Binding an exposed aromatic patch on a pirin C-terminal domain

The site on this target, a pirin C-terminal domain-containing protein from Gammaproteobacteria, posed a mixed chemical problem. Its loops offered greasy aromatic rings to bury, but among them lay arginines and backbone groups that give up favorable contact with water when covered.

Target sequence: MRKTFEFEVKGHNVKITNSWFSGAKLYVNGDLKDTDKTRVARGDVALLATNLGEAGFLQIKPLSTPFTVEMDAYLVVGNNSEHVYSSHKQLNQ

Starting binder, a 93-residue minibinder: DELEEKEDKLEEKIIKIAKTLKKPRGKKLYKVAEKLFEKLLDKLDSYGLIKKYGPISVEIVVSQLKAFGISKKEARRLRKIYKELVRKRKKSQ

The binder's first helix lay along target M1, R2, W20 and F21, while its third reached W20, F21, R39, P66 and F67. Each round made one mutation in the template, the best design up to then. All structures and effects described here were computed, and none was measured.

The first round put R25K on the binder, and predicted binding went down against the template. This loop arginine had no lasting contact with the target, and the lysine variant could not be placed reliably. The contacts did not explain the loss.

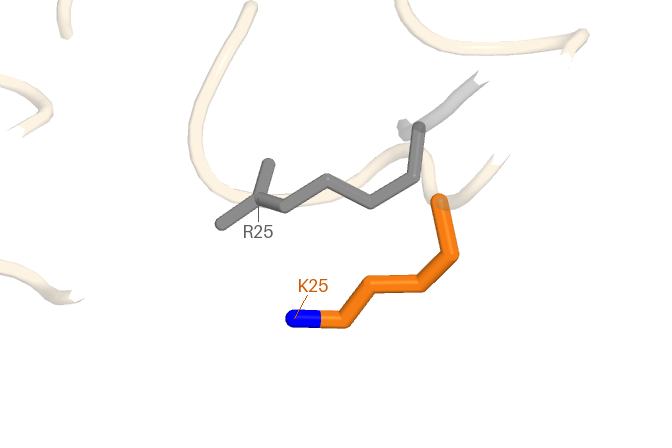
R25K, with no target residue near enough to draw; close-ups show the old side chain in gray, the new in orange and target residues in blue. Throughout, dashed lines are the polar contacts of just the one model drawn; a bond that most other predictions lack is treated as absent in the text.

What I15L did to modelled binding was weaken it. The first-helix isoleucine had rested against target M1 and W20, and the variant's position was uncertain. Leucine is equally greasy but branches farther from the backbone, so shape may have mattered.

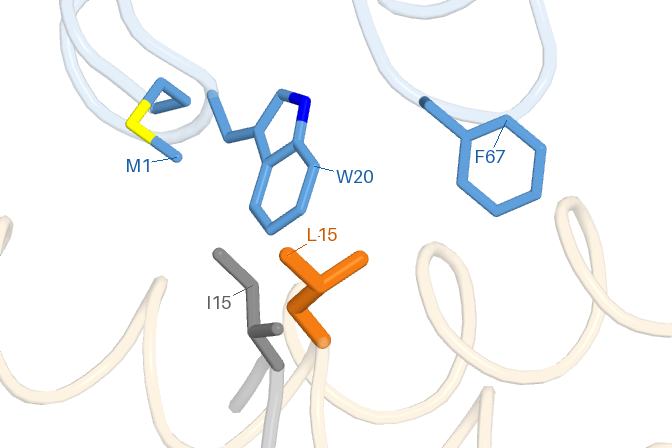
I15L with target M1, W20 and F67.

Binding was next evaluated for K39E, which hurt it in the prediction. This charge reversal lay in the binder's second helix, where the lysine had no regular target partner. No dependable complex emerged, and the cause remained unclear.

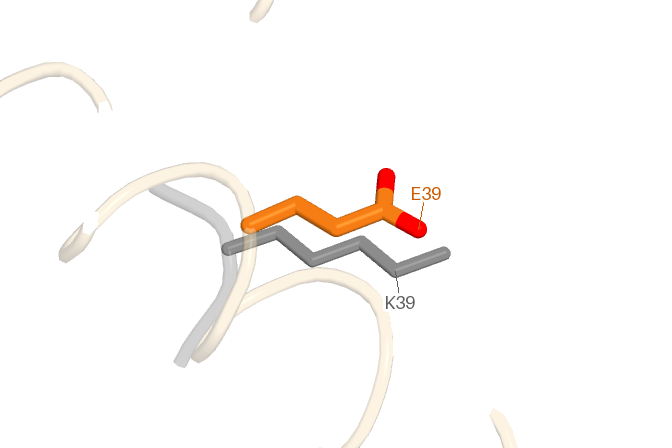
K39E, with no target residue close enough to appear.

The binder was then changed by Y53R, and the predicted result was impaired binding. The third-helix tyrosine had lain against target F21. The variant's arrangement was unresolved, but a flexible, charged arginine was plausibly a poorer cover for that ring.

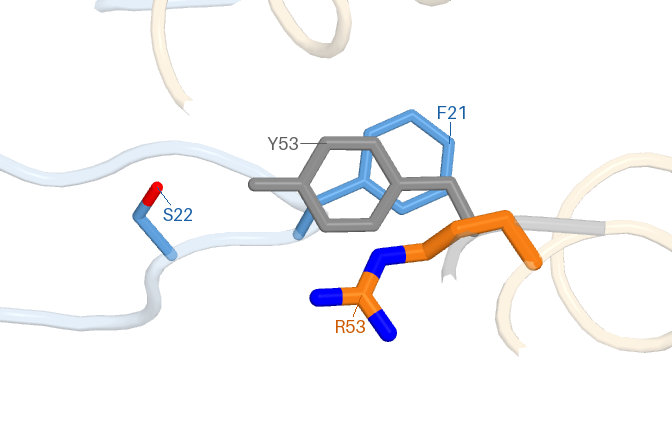
Y53R beside target F21 and S22.

E7Y underperformed the template by a wide margin in computed binding. The first-helix glutamate had formed a salt bridge with target R2, hydrogen-bonded to S22 and touched F21. Tyrosine gave no trustworthy placement, and losing the charge opposite R2 was a likely reason.

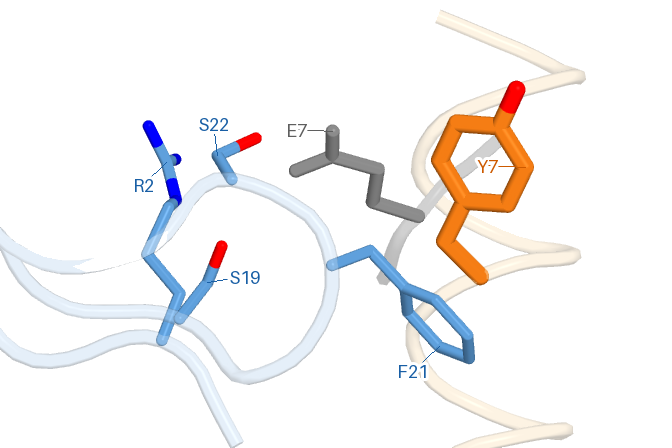
E7Y among target R2, S19, F21 and S22.

The D8E change seemed to hurt predicted binding. The aspartate, also in the first helix, had paired with target R2. Glutamate kept the charge but left the binding mode in doubt, suggesting that the extra carbon spoiled the pairing's geometry.

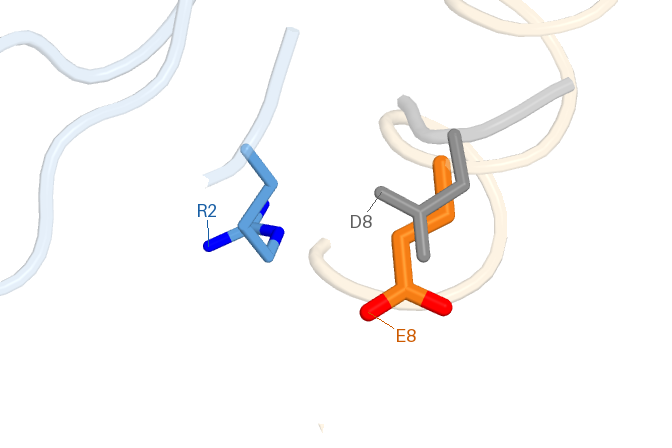
D8E and target R2.

With I14D on the binder, modelled binding fell sharply. This first-helix isoleucine had nestled against target W20 and F21, and the variant found no convincing fit. Burying a carboxylate against those rings would probably have cost water contacts with little in return.

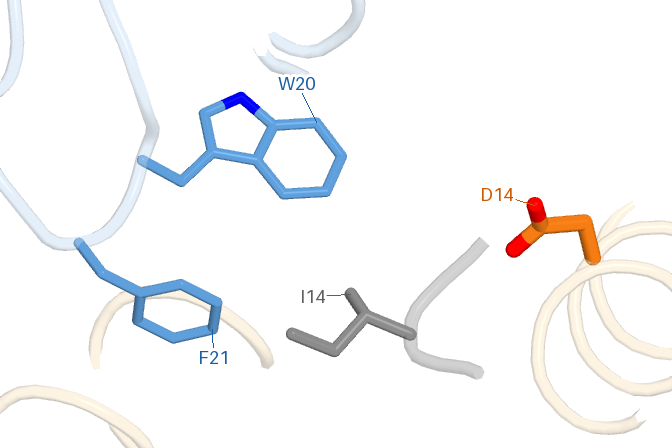
I14D near target W20 and F21, with the variant overlaid on the earlier design's pose.

The effect of D8Y was to weaken predicted binding. Tyrosine could not reproduce the aspartate's salt bridge to target R2, and the complex was again uncertain. Together with D8E, this implied that both charge and short reach counted here.

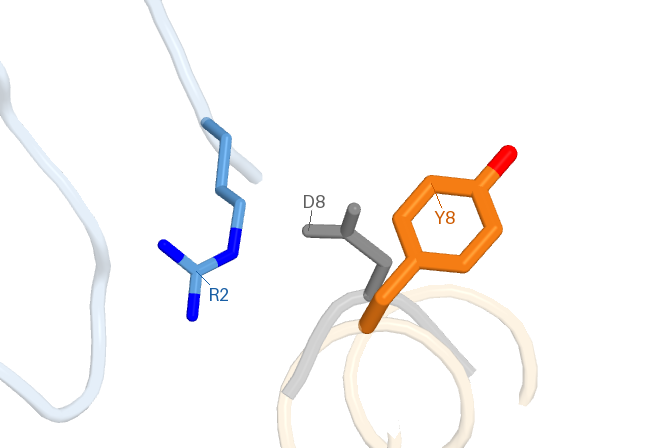
D8Y next to target R2.

Next to be evaluated was E11D, which greatly helped computed binding and entered the template. The first-helix glutamate had hydrogen-bonded to the backbone of target M1, R2 and W20, and leaned on M1, W20 and F21. Aspartate retained the M1 hydrogen bond and touched M1 and W20. Binder E4 gained a backbone hydrogen bond with target R2, while binder I15 lost M1. Since position 11 itself made fewer contacts, the shorter side chain may have helped by letting the helix sit more comfortably.

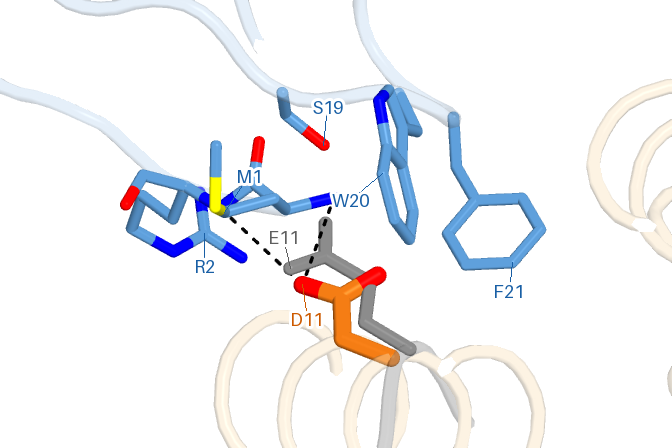
E11D with target M1, R2, S19, W20 and F21.

The binder then received A67M, which enhanced predicted binding and was also carried forward. The third-helix alanine had touched target P66 and F67, whereas methionine stretched along target S64, T65 and P66. Binder I15, A18 and K19 now met target F67, although binder Q64 lost its hydrogen bond and contact with P66. The longer side chain apparently favored an arrangement that brought the first helix against the F67 ring.

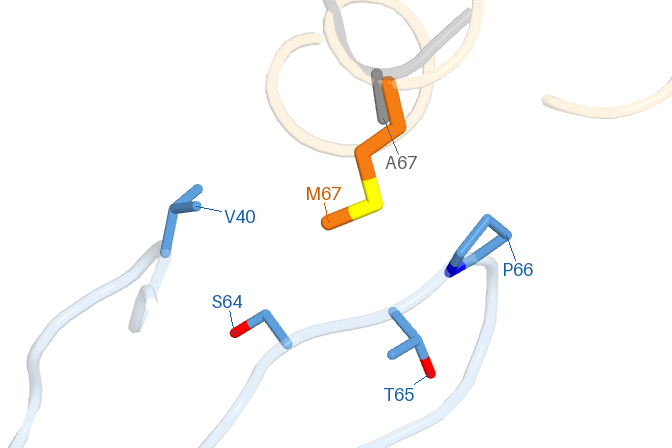
A67M with target V40, S64, T65 and P66, the old binder superimposed on the new pose.

E7P fell far short of the template in modelled binding. The glutamate's links to target R2, F21 and S22 gave way to an ill-defined complex. Like tyrosine, proline removed the charge, and it may also have distorted the helix.

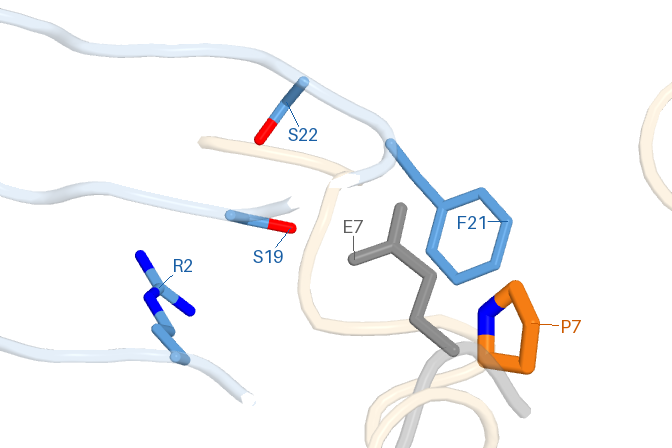
E7P near target R2, S19, F21 and S22.

The D11M change appeared to hurt predicted binding badly. Aspartate had contacted target M1 and W20, and methionine could not be positioned with confidence. Though suited to greasy neighbors, it was longer and lacked the carboxylate that had bonded to the M1 backbone.

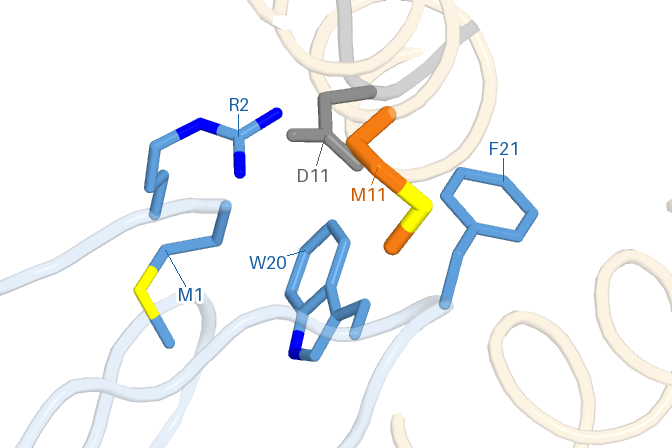
D11M laid onto the earlier design's pose, with target M1, R2, W20 and F21.

F68Y on the binder sent computed binding steeply down. The third-helix phenylalanine had covered target P66 and F67, but tyrosine kept only F67, and binder I15, A18 and K19 all lost that ring. The added hydroxyl probably did not fit this nonpolar cluster.

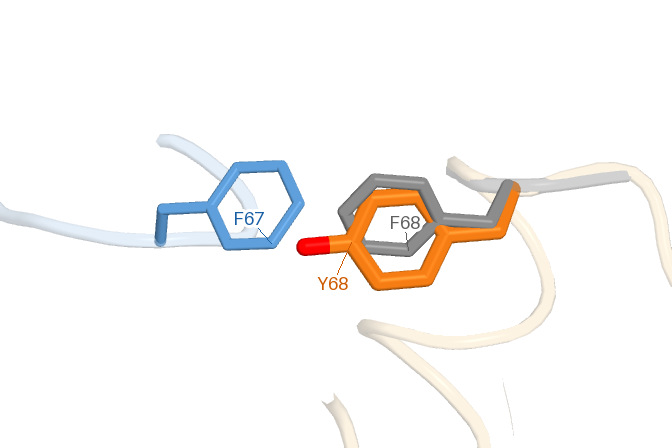
F68Y and target F67, with the old binder laid onto the new pose.

What Q64R did to predicted binding was leave it about as it was, so glutamine stayed. That third-helix residue had touched target F67 and hydrogen-bonded to its backbone. Arginine instead bonded to the backbone of target R39 and P66 and lay against W20 and P66. Binder E4 gained a salt bridge to target R2 and binder M67 reached V40, while D11 lost its nonpolar contact with M1. The exchanges seemed to balance.

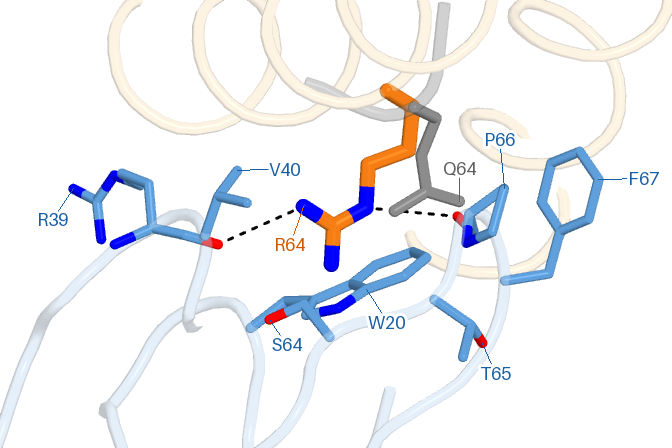
Q64R among target W20, R39, V40, S64, T65, P66 and F67.

Evaluation of S63D showed that it helped modelled binding, and it joined the template. The third-helix serine had only grazed target V40. Aspartate settled against R39 and V40 and formed a salt bridge with R39, as binder E59 now did too. Complementing that arginine's charge was the likely benefit.

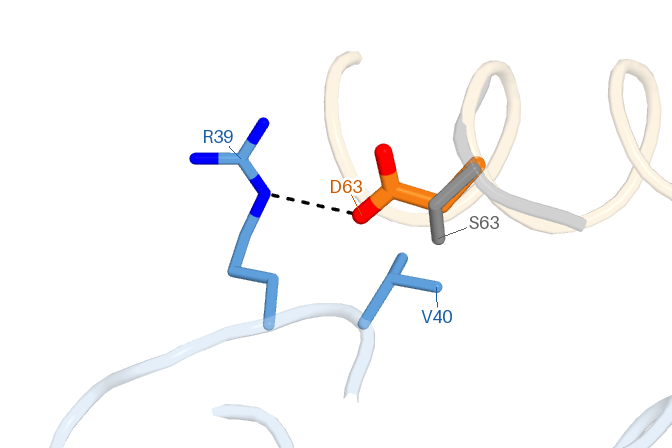
S63D beside target R39 and V40.

The binder was altered by Q64L, and a large predicted impairment followed. Leucine could not replace glutamine's hydrogen bond to the target F67 backbone, and no reliable geometry emerged. Given that arginine had been tolerated, the position seemed to need a hydrogen-bond donor.

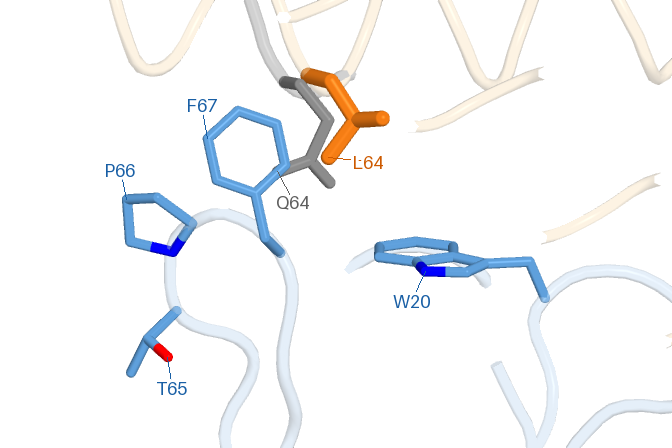
Q64L with target W20, T65, P66 and F67.

L10N trailed the template badly in computed binding. The first-helix leucine had sat against target F21, and the variant's placement was doubtful. Asparagine, being polar and less inclined to form helices, presumably gave the ring poorer support.

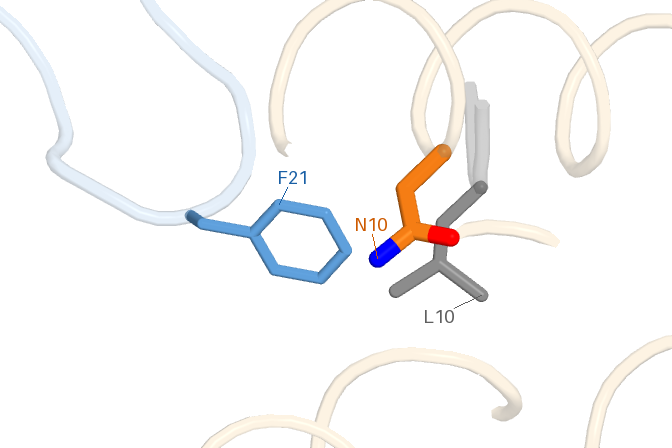
L10N and target F21.

The D11F change seemed to hurt predicted binding severely. Phenylalanine touched target M1 and W20 but lacked aspartate's hydrogen bond to the M1 backbone. Binder E7 and D8 lost their salt bridges to target R2, and binder L10 lost F21, as though the bulky ring had shifted the helix.

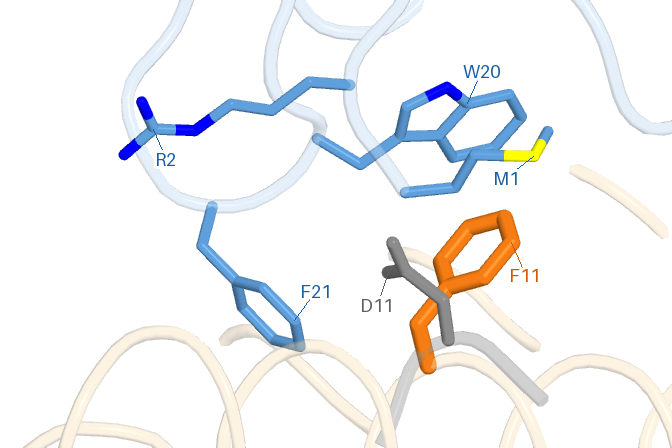
D11F with target M1, R2, W20 and F21.

The best design combined E11D, S63D and A67M. Its predicted binding was far better than the starting binder's, and its interface was modelled with confidence.

Final sequence: DELEEKEDKLDEKIIKIAKTLKKPRGKKLYKVAEKLFEKLLDKLDSYGLIKKYGPISVEIVVDQLKMFGISKKEARRLRKIYKELVRKRKKSQ

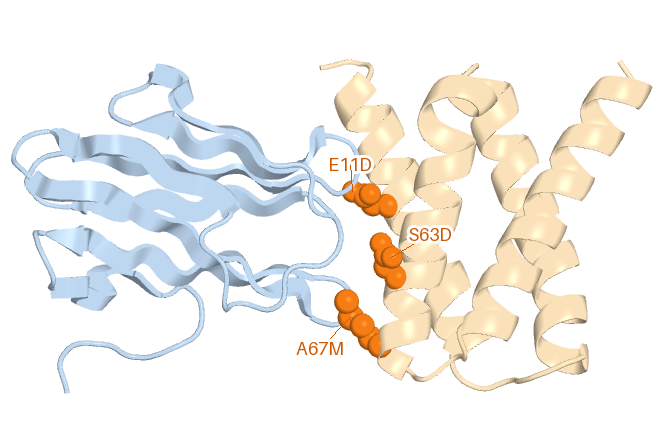
The final complex, with the target in pale blue, the binder in pale orange and side chains that differ from the start as orange spheres.

The predictions favored a nonpolar core flanked by acids. Binder L10, I14, I15 and Y53 covered target W20 and F21, supported by I56 and I60, which were not varied. Binder F68 and the first helix surrounded target F67, with methionine preferred to alanine at binder position 67. Target R2 called for binder E7 and the short D8, with E4 alongside, and target R39 for D63, joined by E59. Contact with the target backbone was best served by a short acid at binder position 11 and a hydrogen-bond donor, glutamine or arginine, at 64.

The predictions disfavored polar or charged replacements against the aromatic rings, removal of the acids facing R2, and greasy side chains in place of the backbone hydrogen bonds. Even conservative changes such as I15L, D8E and F68Y carried a predicted cost, so the site appeared to select for shape as well as chemistry.